# A helical minibinder against a plant glutathione S-transferase

A tryptophan sits in a loop near the C terminus of this rosid glutathione S-transferase, just beyond a helix rich in aromatic and aliphatic side chains. An 80-residue minibinder lays two helices across this region. Every structure here is a model, and each gain, loss or tie in binding comes from calculation rather than measurement.

Target sequence: MEEVKLHSFWPSPYCYRVIWALKLKGIRYEYVEEDLSIKSQALLQYNPIHKKVPVLVHGGKPIVESMVILEYIEETWPDHPLLPKDAYERAIARFWIQFGIDKIKLRKNISLVIQGMTFFAFFRATEEEKEKAATQVLEVLKILEEQCLGDKKFFGGENIGMVDIAYGWLAHWFEASEEMVGVKLVEPSTLPRLHAWIQRLKEIPVIKENLPDRERLLVHFRRLRQMFLWDSSM

Starting binder: TKIEKIKKEIKKLVKEAKKLQEKAFKKLDEDGDFDDTEPLLPQIEKLQAKIEKLKKELKKLEKKTSGGSGGDDVVNRIRW

This is the structural model for those sequences.
Amino acid sequence: MEEVKLHSFWPSPYCYRVIWALKLKGIRYEYVEEDLSIKSQALLQYNPIHKKVPVLVHGGKPIVESMVILEYIEETWPDHPLLPKDAYERAIARFWIQFGIDKIKLRKNISLVIQGMTFFAFFRATEEEKEKAATQVLEVLKILEEQCLGDKKFFGGENIGMVDIAYGWLAHWFEASEEMVGVKLVEPSTLPRLHAWIQRLKEIPVIKENLPDRERLLVHFRRLRQMFLWDSSM
Amino acid sequence: TKIEKIKKEIKKLVKEAKKLQEKAFKKLDEDGDFDDTEPLLPQIEKLQAKIEKLKKELKKLEKKTSGGSGGDDVVNRIRW
Repeated sequence: MEEVKLHSFWPSPYCYRVIWALKLKGIRYEYVEEDLSIKSQALLQYNPIHKKVPVLVHGGKPIVESMVILEYIEETWPDHPLLPKDAYERAIARFWIQFGIDKIKLRKNISLVIQGMTFFAFFRATEEEKEKAATQVLEVLKILEEQCLGDKKFFGGENIGMVDIAYGWLAHWFEASEEMVGVKLVEPSTLPRLHAWIQRLKEIPVIKENLPDRERLLVHFRRLRQMFLWDSSM
Repeated sequence: TKIEKIKKEIKKLVKEAKKLQEKAFKKLDEDGDFDDTEPLLPQIEKLQAKIEKLKKELKKLEKKTSGGSGGDDVVNRIRW
């Protein structure tokens, strides 16, 4: 058996994507916690370009970027597939994964709104900004609810798949963001299908048993939010 | 004076803290990943703690020297 190591950071939703995939596949691995303020020599060697986690090391070979790692896991351990067998359905799954992580590269004098930046703008919104930021997040969430999830139990259908893992941060982490900002967006009255999906996701044993401690996460998010919102005049 | 020295040190530290804060915004805007800002977190927190300590010291000194003439307002209104 070749070794499997995951270089990870405890509050990172990107690292949890990999943890969930490995556990759903039944793959044993060594967890290596990284201090991102100091970064280990191994981390710098394995991911010299971005110097980031997660990094999956399989048989001494590093794979980087959370969604690239998920594709590698799917190909390497095909049992318990996370993507549909049907090629068309698999392409649709990959489209919705790309929708949630799309960082459209700036071309000369063109700037495009990326969906991930909308959620970060919400997290770091001031009192004056939060209504507008919340509206923009709600717009994205309504598209996801209506056009991707629809009437399905999970994004993967009857069982969770790679799309569910990609958006799993909408549970736990986004709930913490809503608490920090003081604006609740995912509720039965506004987003009934996403709300129900979050409850179902959190009841899956692999997910339920593999989340960062909520109180510790809230303390960490408060630190992060303070870094962005700190005003020296206070 | 001692008050003037403390005000000058606060202004210096605020400039450093604002520079780190701008760097954090830049990293977040470039990568869209909170993890990229993590190295800056302890650095900015250390500066913020120093600033708050000095603001408390300034408030005490202005209270002693002025008999209360706007000491709280001076600290809270330092403009940079």

The tryptophan is the target's W230, preceded by M227 and F228. Each mutant carries one swap in the binder and is compared with the current lead, the best design so far.

## The end of the target helix and the binder's turn

Binder Q21, in helix 1, hydrogen-bonds to the backbone of target M227, F228 and W230. In our computational screen, Q21N is predicted to weaken binding greatly. Asparagine only grazes target M227, F228 and D231. It keeps the amide but is one methylene shorter, apparently too short to make the same bonds.

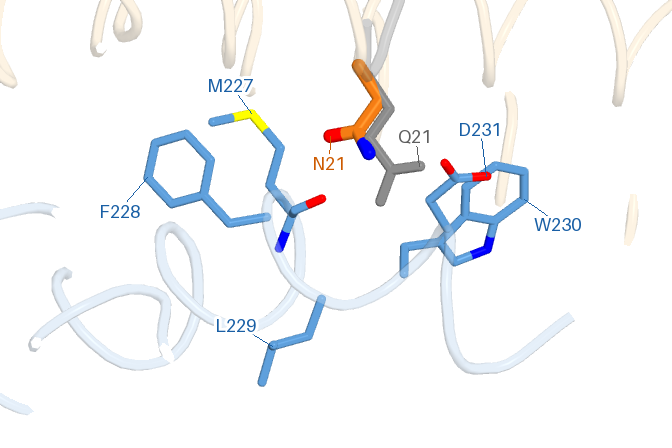
Q21N beside target residues M227 through D231, with the old side chain gray, the new one orange and the target blue. In every panel, a dashed line is a polar contact in that particular model; the text counts only contacts that most of the models share.

D31T alters a helix 1 aspartate that brushes target K52 and K103. According to the structural model, binding is essentially unaffected. The backbone at T31 hydrogen-bonds to target K103, but binder D35 and P39 lose contacts, so gains and losses may cancel. The starting design remains the current lead.

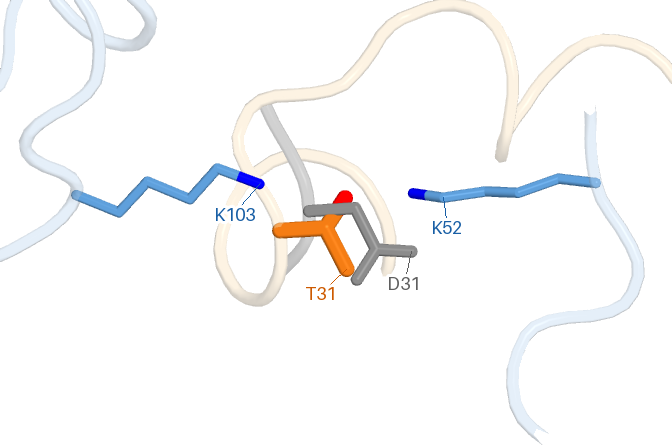
D31T with target K52 and K103.

Binder L40, in helix 2, makes only glancing contact with target M227. The L40W mutant has weaker predicted binding than the current lead. Tryptophan finds no lasting partner, and binder Q21 loses its bonds to target F228 and W230. The bulky ring may disturb how the helices sit while adding no contact of its own.

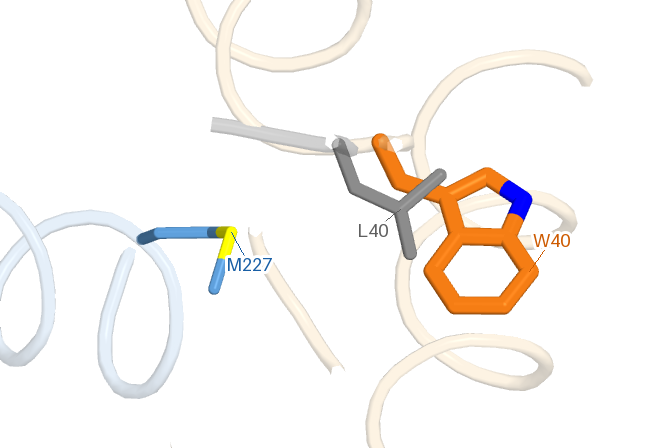
L40W near target M227.

Q21K replaces the binder glutamine that bonds to the backbone of target M227, F228 and W230. The models suggest that it probably impairs binding. Lysine rests against target F228 and bonds to its backbone, but the bonds to M227 and W230 disappear. Taken with asparagine, this suggests that the position needs both glutamine's reach and its amide, which can donate and accept hydrogen bonds.

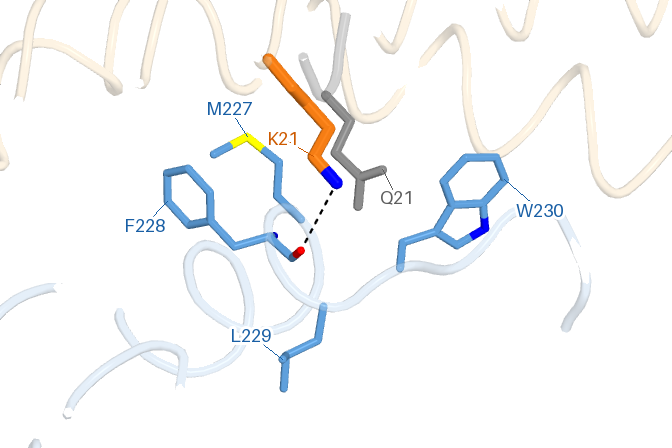
Q21K beside target M227, F228, L229 and W230.

Binder T37, in helix 2, lies against target F228. T37E renders the modelled binder far less sticky toward the target. Glutamate holds no steady contact, the binder shifts, and its F34 also leaves target F228. A long, charged side chain is probably a poor neighbour for this aromatic surface, where compact threonine fits.

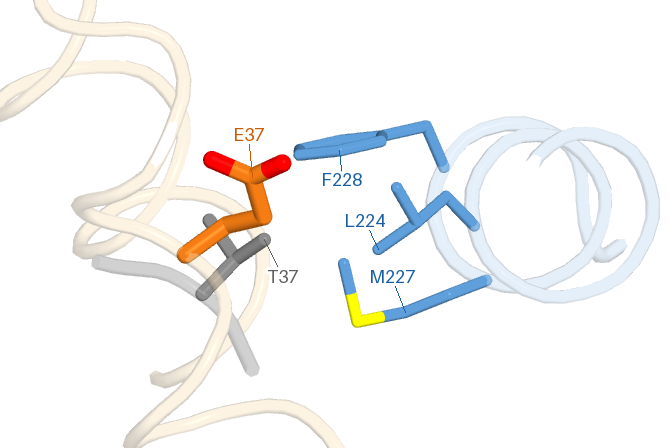
T37E with target L224, M227 and F228.

D36V removes a helix 2 aspartate that leans on target K52 and forms a salt bridge with it. In the calculations, this swap seems not to matter for binding, and it is not kept. Valine hardly reaches the lysine. The bridge may be worth little, as is common when water competes for both charges.

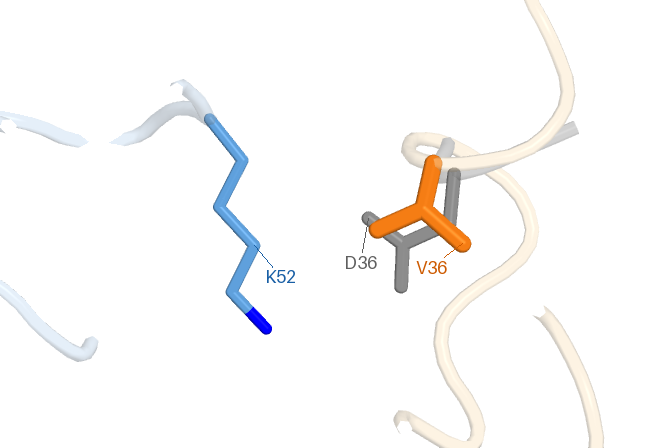
D36V with target K52.

## The hydrophobic face opposite binder helix 2

Binder I44 sits against target M227. Our screen predicts that I44F strengthens binding, and this mutant becomes the current lead. Phenylalanine keeps the methionine contact and extends to target W230, which binder K18 now meets as well. The broader ring plausibly covers more nonpolar surface, outweighing contacts lost elsewhere.

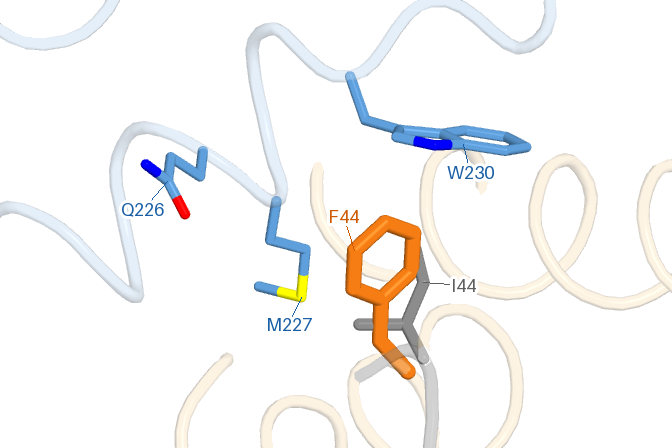
I44F with target Q226, M227 and W230.

In the current lead, binder E38 touches target F9, L36, H220 and L224 and hydrogen-bonds to H220. According to the model, E38Y increases binding, so it joins I44F in the new current lead. Tyrosine gives up the hydrogen bond and target L36, but lies among target F9, P11, H220 and L224. An aromatic ring likely suits this largely nonpolar pocket better than a carboxylate, which is costly to strip of water.

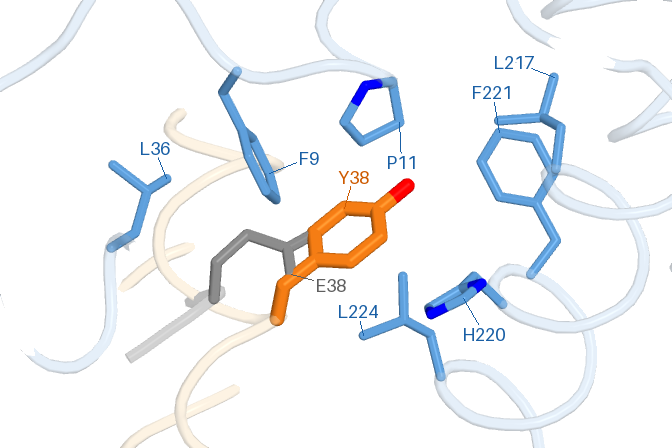
E38Y among target F9, P11, L36, L217, H220, F221 and L224.

## The turn and its neighbouring lysines

D31T is now tried in the lead carrying F44 and Y38, where binder D31 only skims target K52. Computed binding is weaker than that of the current lead. The backbone at T31 again bonds to target K103, while binder F34 loses target F221 and L224. That lost packing may explain why a swap that was neutral earlier carries a cost in this background.

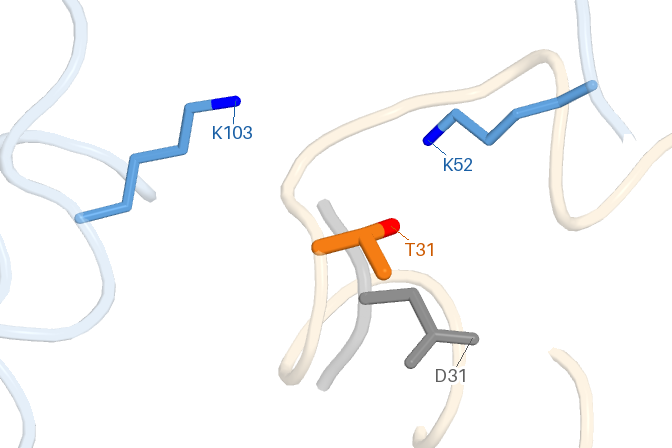
D31T in the F44/Y38 background, with target K52 and K103.

## Around target H220 and R124

Binder L41, in helix 2, nestles against target R223, L224 and M227. Judging by the models, L41M probably makes no difference to binding, and leucine stays. Methionine retains target R223 and L224 and trades M227 for H220. Either aliphatic side chain appears able to cover this stretch of helix.

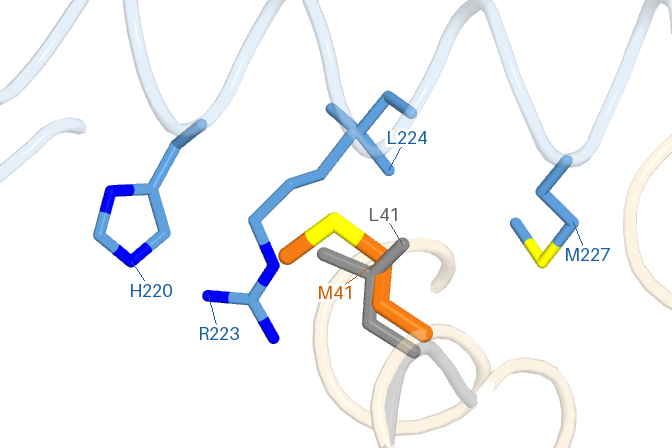
L41M with target H220, R223, L224 and M227.

Binder F25, in helix 1, rests on target R124 and F228. F25H leaves the binder about as sticky as before in the prediction and is not adopted. Histidine keeps both contacts and adds hydrogen bonds to target R124 and the backbone of F228. Those bonds may only repay the cost of burying a more polar ring.

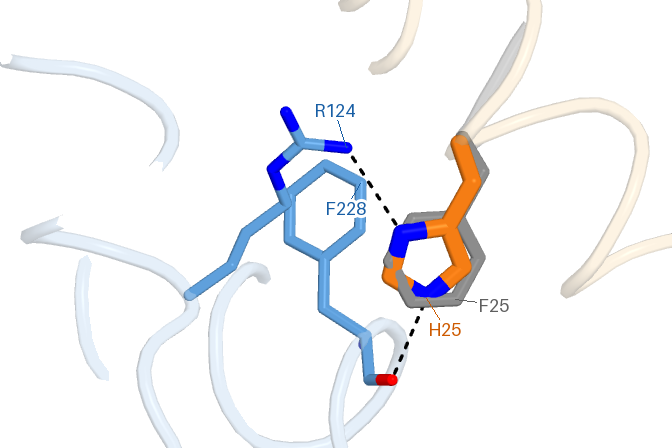
F25H with target R124 and F228.

Y38L exchanges the binder tyrosine lodged among target F9, P11, H220 and L224. It seems to hurt modelled binding, so tyrosine is retained. Leucine touches target F9, L36 and L224 but misses P11 and H220. Since both glutamate and leucine fare worse than tyrosine, the pocket appears to reward a broad ring, beyond the simple removal of charge.

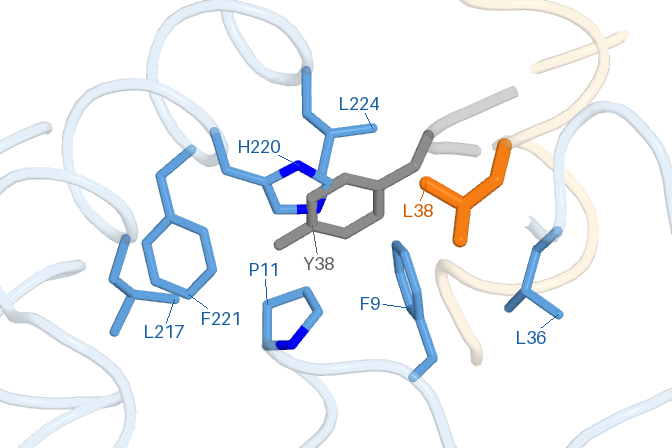
Y38L among target F9, P11, L36, L217, H220, F221 and L224.

## The tip of binder helix 1 and the flank of helix 2

In the current lead, binder D29 forms a salt bridge with target R124. The screen predicts weaker binding for D29A. Alanine makes only faint contact with target L106 and M117, while binder L28 loses target R124 and binder F25 loses target F228. The bridge may help hold this end of the helix against its hydrophobic partners.

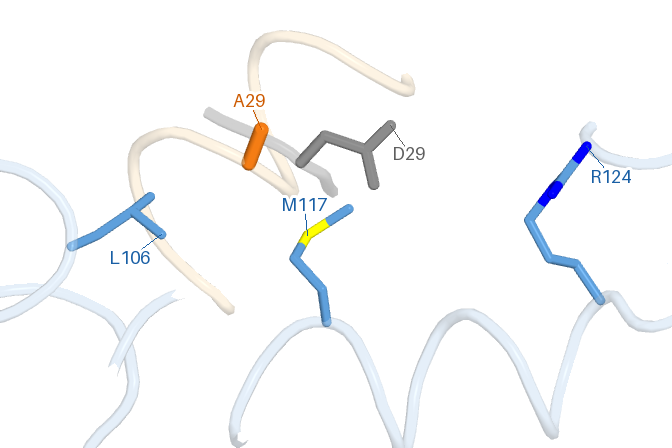
D29A with target L106, M117 and R124.

Binder E30, the next residue in helix 1, has no persistent contact with the target. According to the structural model, E30P decreases binding. Backbone hydrogen bonds appear with target G116 and M117, but binder L28 and D29 both let go of target R124. Proline restricts the backbone and lacks an amide hydrogen, so it probably reshapes the helix end at their expense.

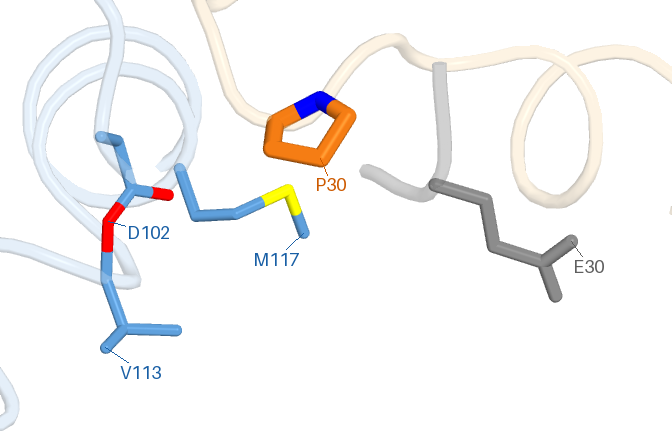
E30P with target D102, V113 and M117, with the old binder laid onto the new pose.

Binder L40 sits against target M227 in the current lead. For the L40V mutant, predicted binding is weaker. Valine scarcely reaches the methionine, and binder L28 and D29 lose target R124. Valine is shorter and less favourable in a helix. As the larger tryptophan also fares worse, leucine's size and shape may help seat the binder.

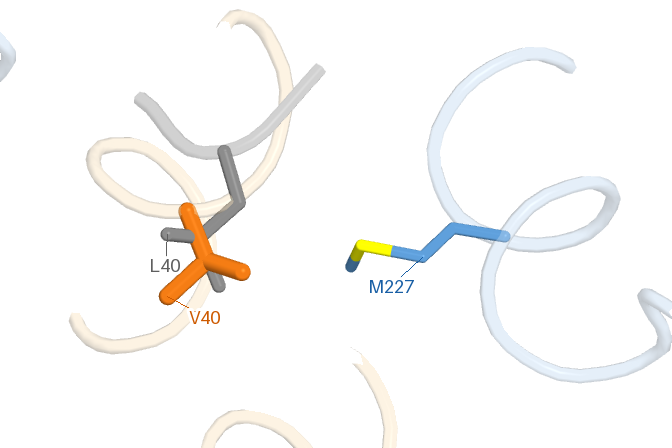
L40V near target M227.

## What the target asks of a binder

The best design combines I44F and E38Y. Its predicted binding is far better than that of the starting design, and its interface is modelled with confidence.

Final binder: TKIEKIKKEIKKLVKEAKKLQEKAFKKLDEDGDFDDTYPLLPQFEKLQAKIEKLKKELKKLEKKTSGGSGGDDVVNRIRW

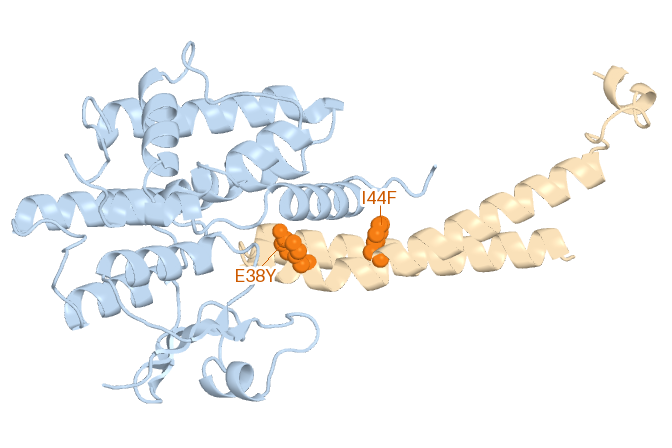
The final complex, with the target pale blue, the binder pale orange and the side chains that differ from the start as orange spheres.

The predictions favor aromatic side chains at two places on binder helix 2: phenylalanine at 44, spanning target M227 and W230, and tyrosine at 38, among target F9, P11, H220 and L224. They also favor keeping binder Q21 for the target backbone around F228, compact T37 against that residue's ring, L40 beside target M227, and D29 paired with target R124. Binder L28 and F34 cover the phenylalanine-rich patch around target F120, although neither is varied here.

The models allow leucine or methionine at binder position 41 and phenylalanine or histidine at 25, and they tolerate valine at 36 in the starting design. They disfavor asparagine or lysine at 21, glutamate at 37, leucine or glutamate at 38, tryptophan or valine at 40, alanine at 29, proline at 30 and, with both aromatic swaps present, threonine at 31. In these predictions, added hydrogen bonds alone bring no gain, and the target responds best to wider coverage of its nonpolar surface with the binder's glutamine anchor intact.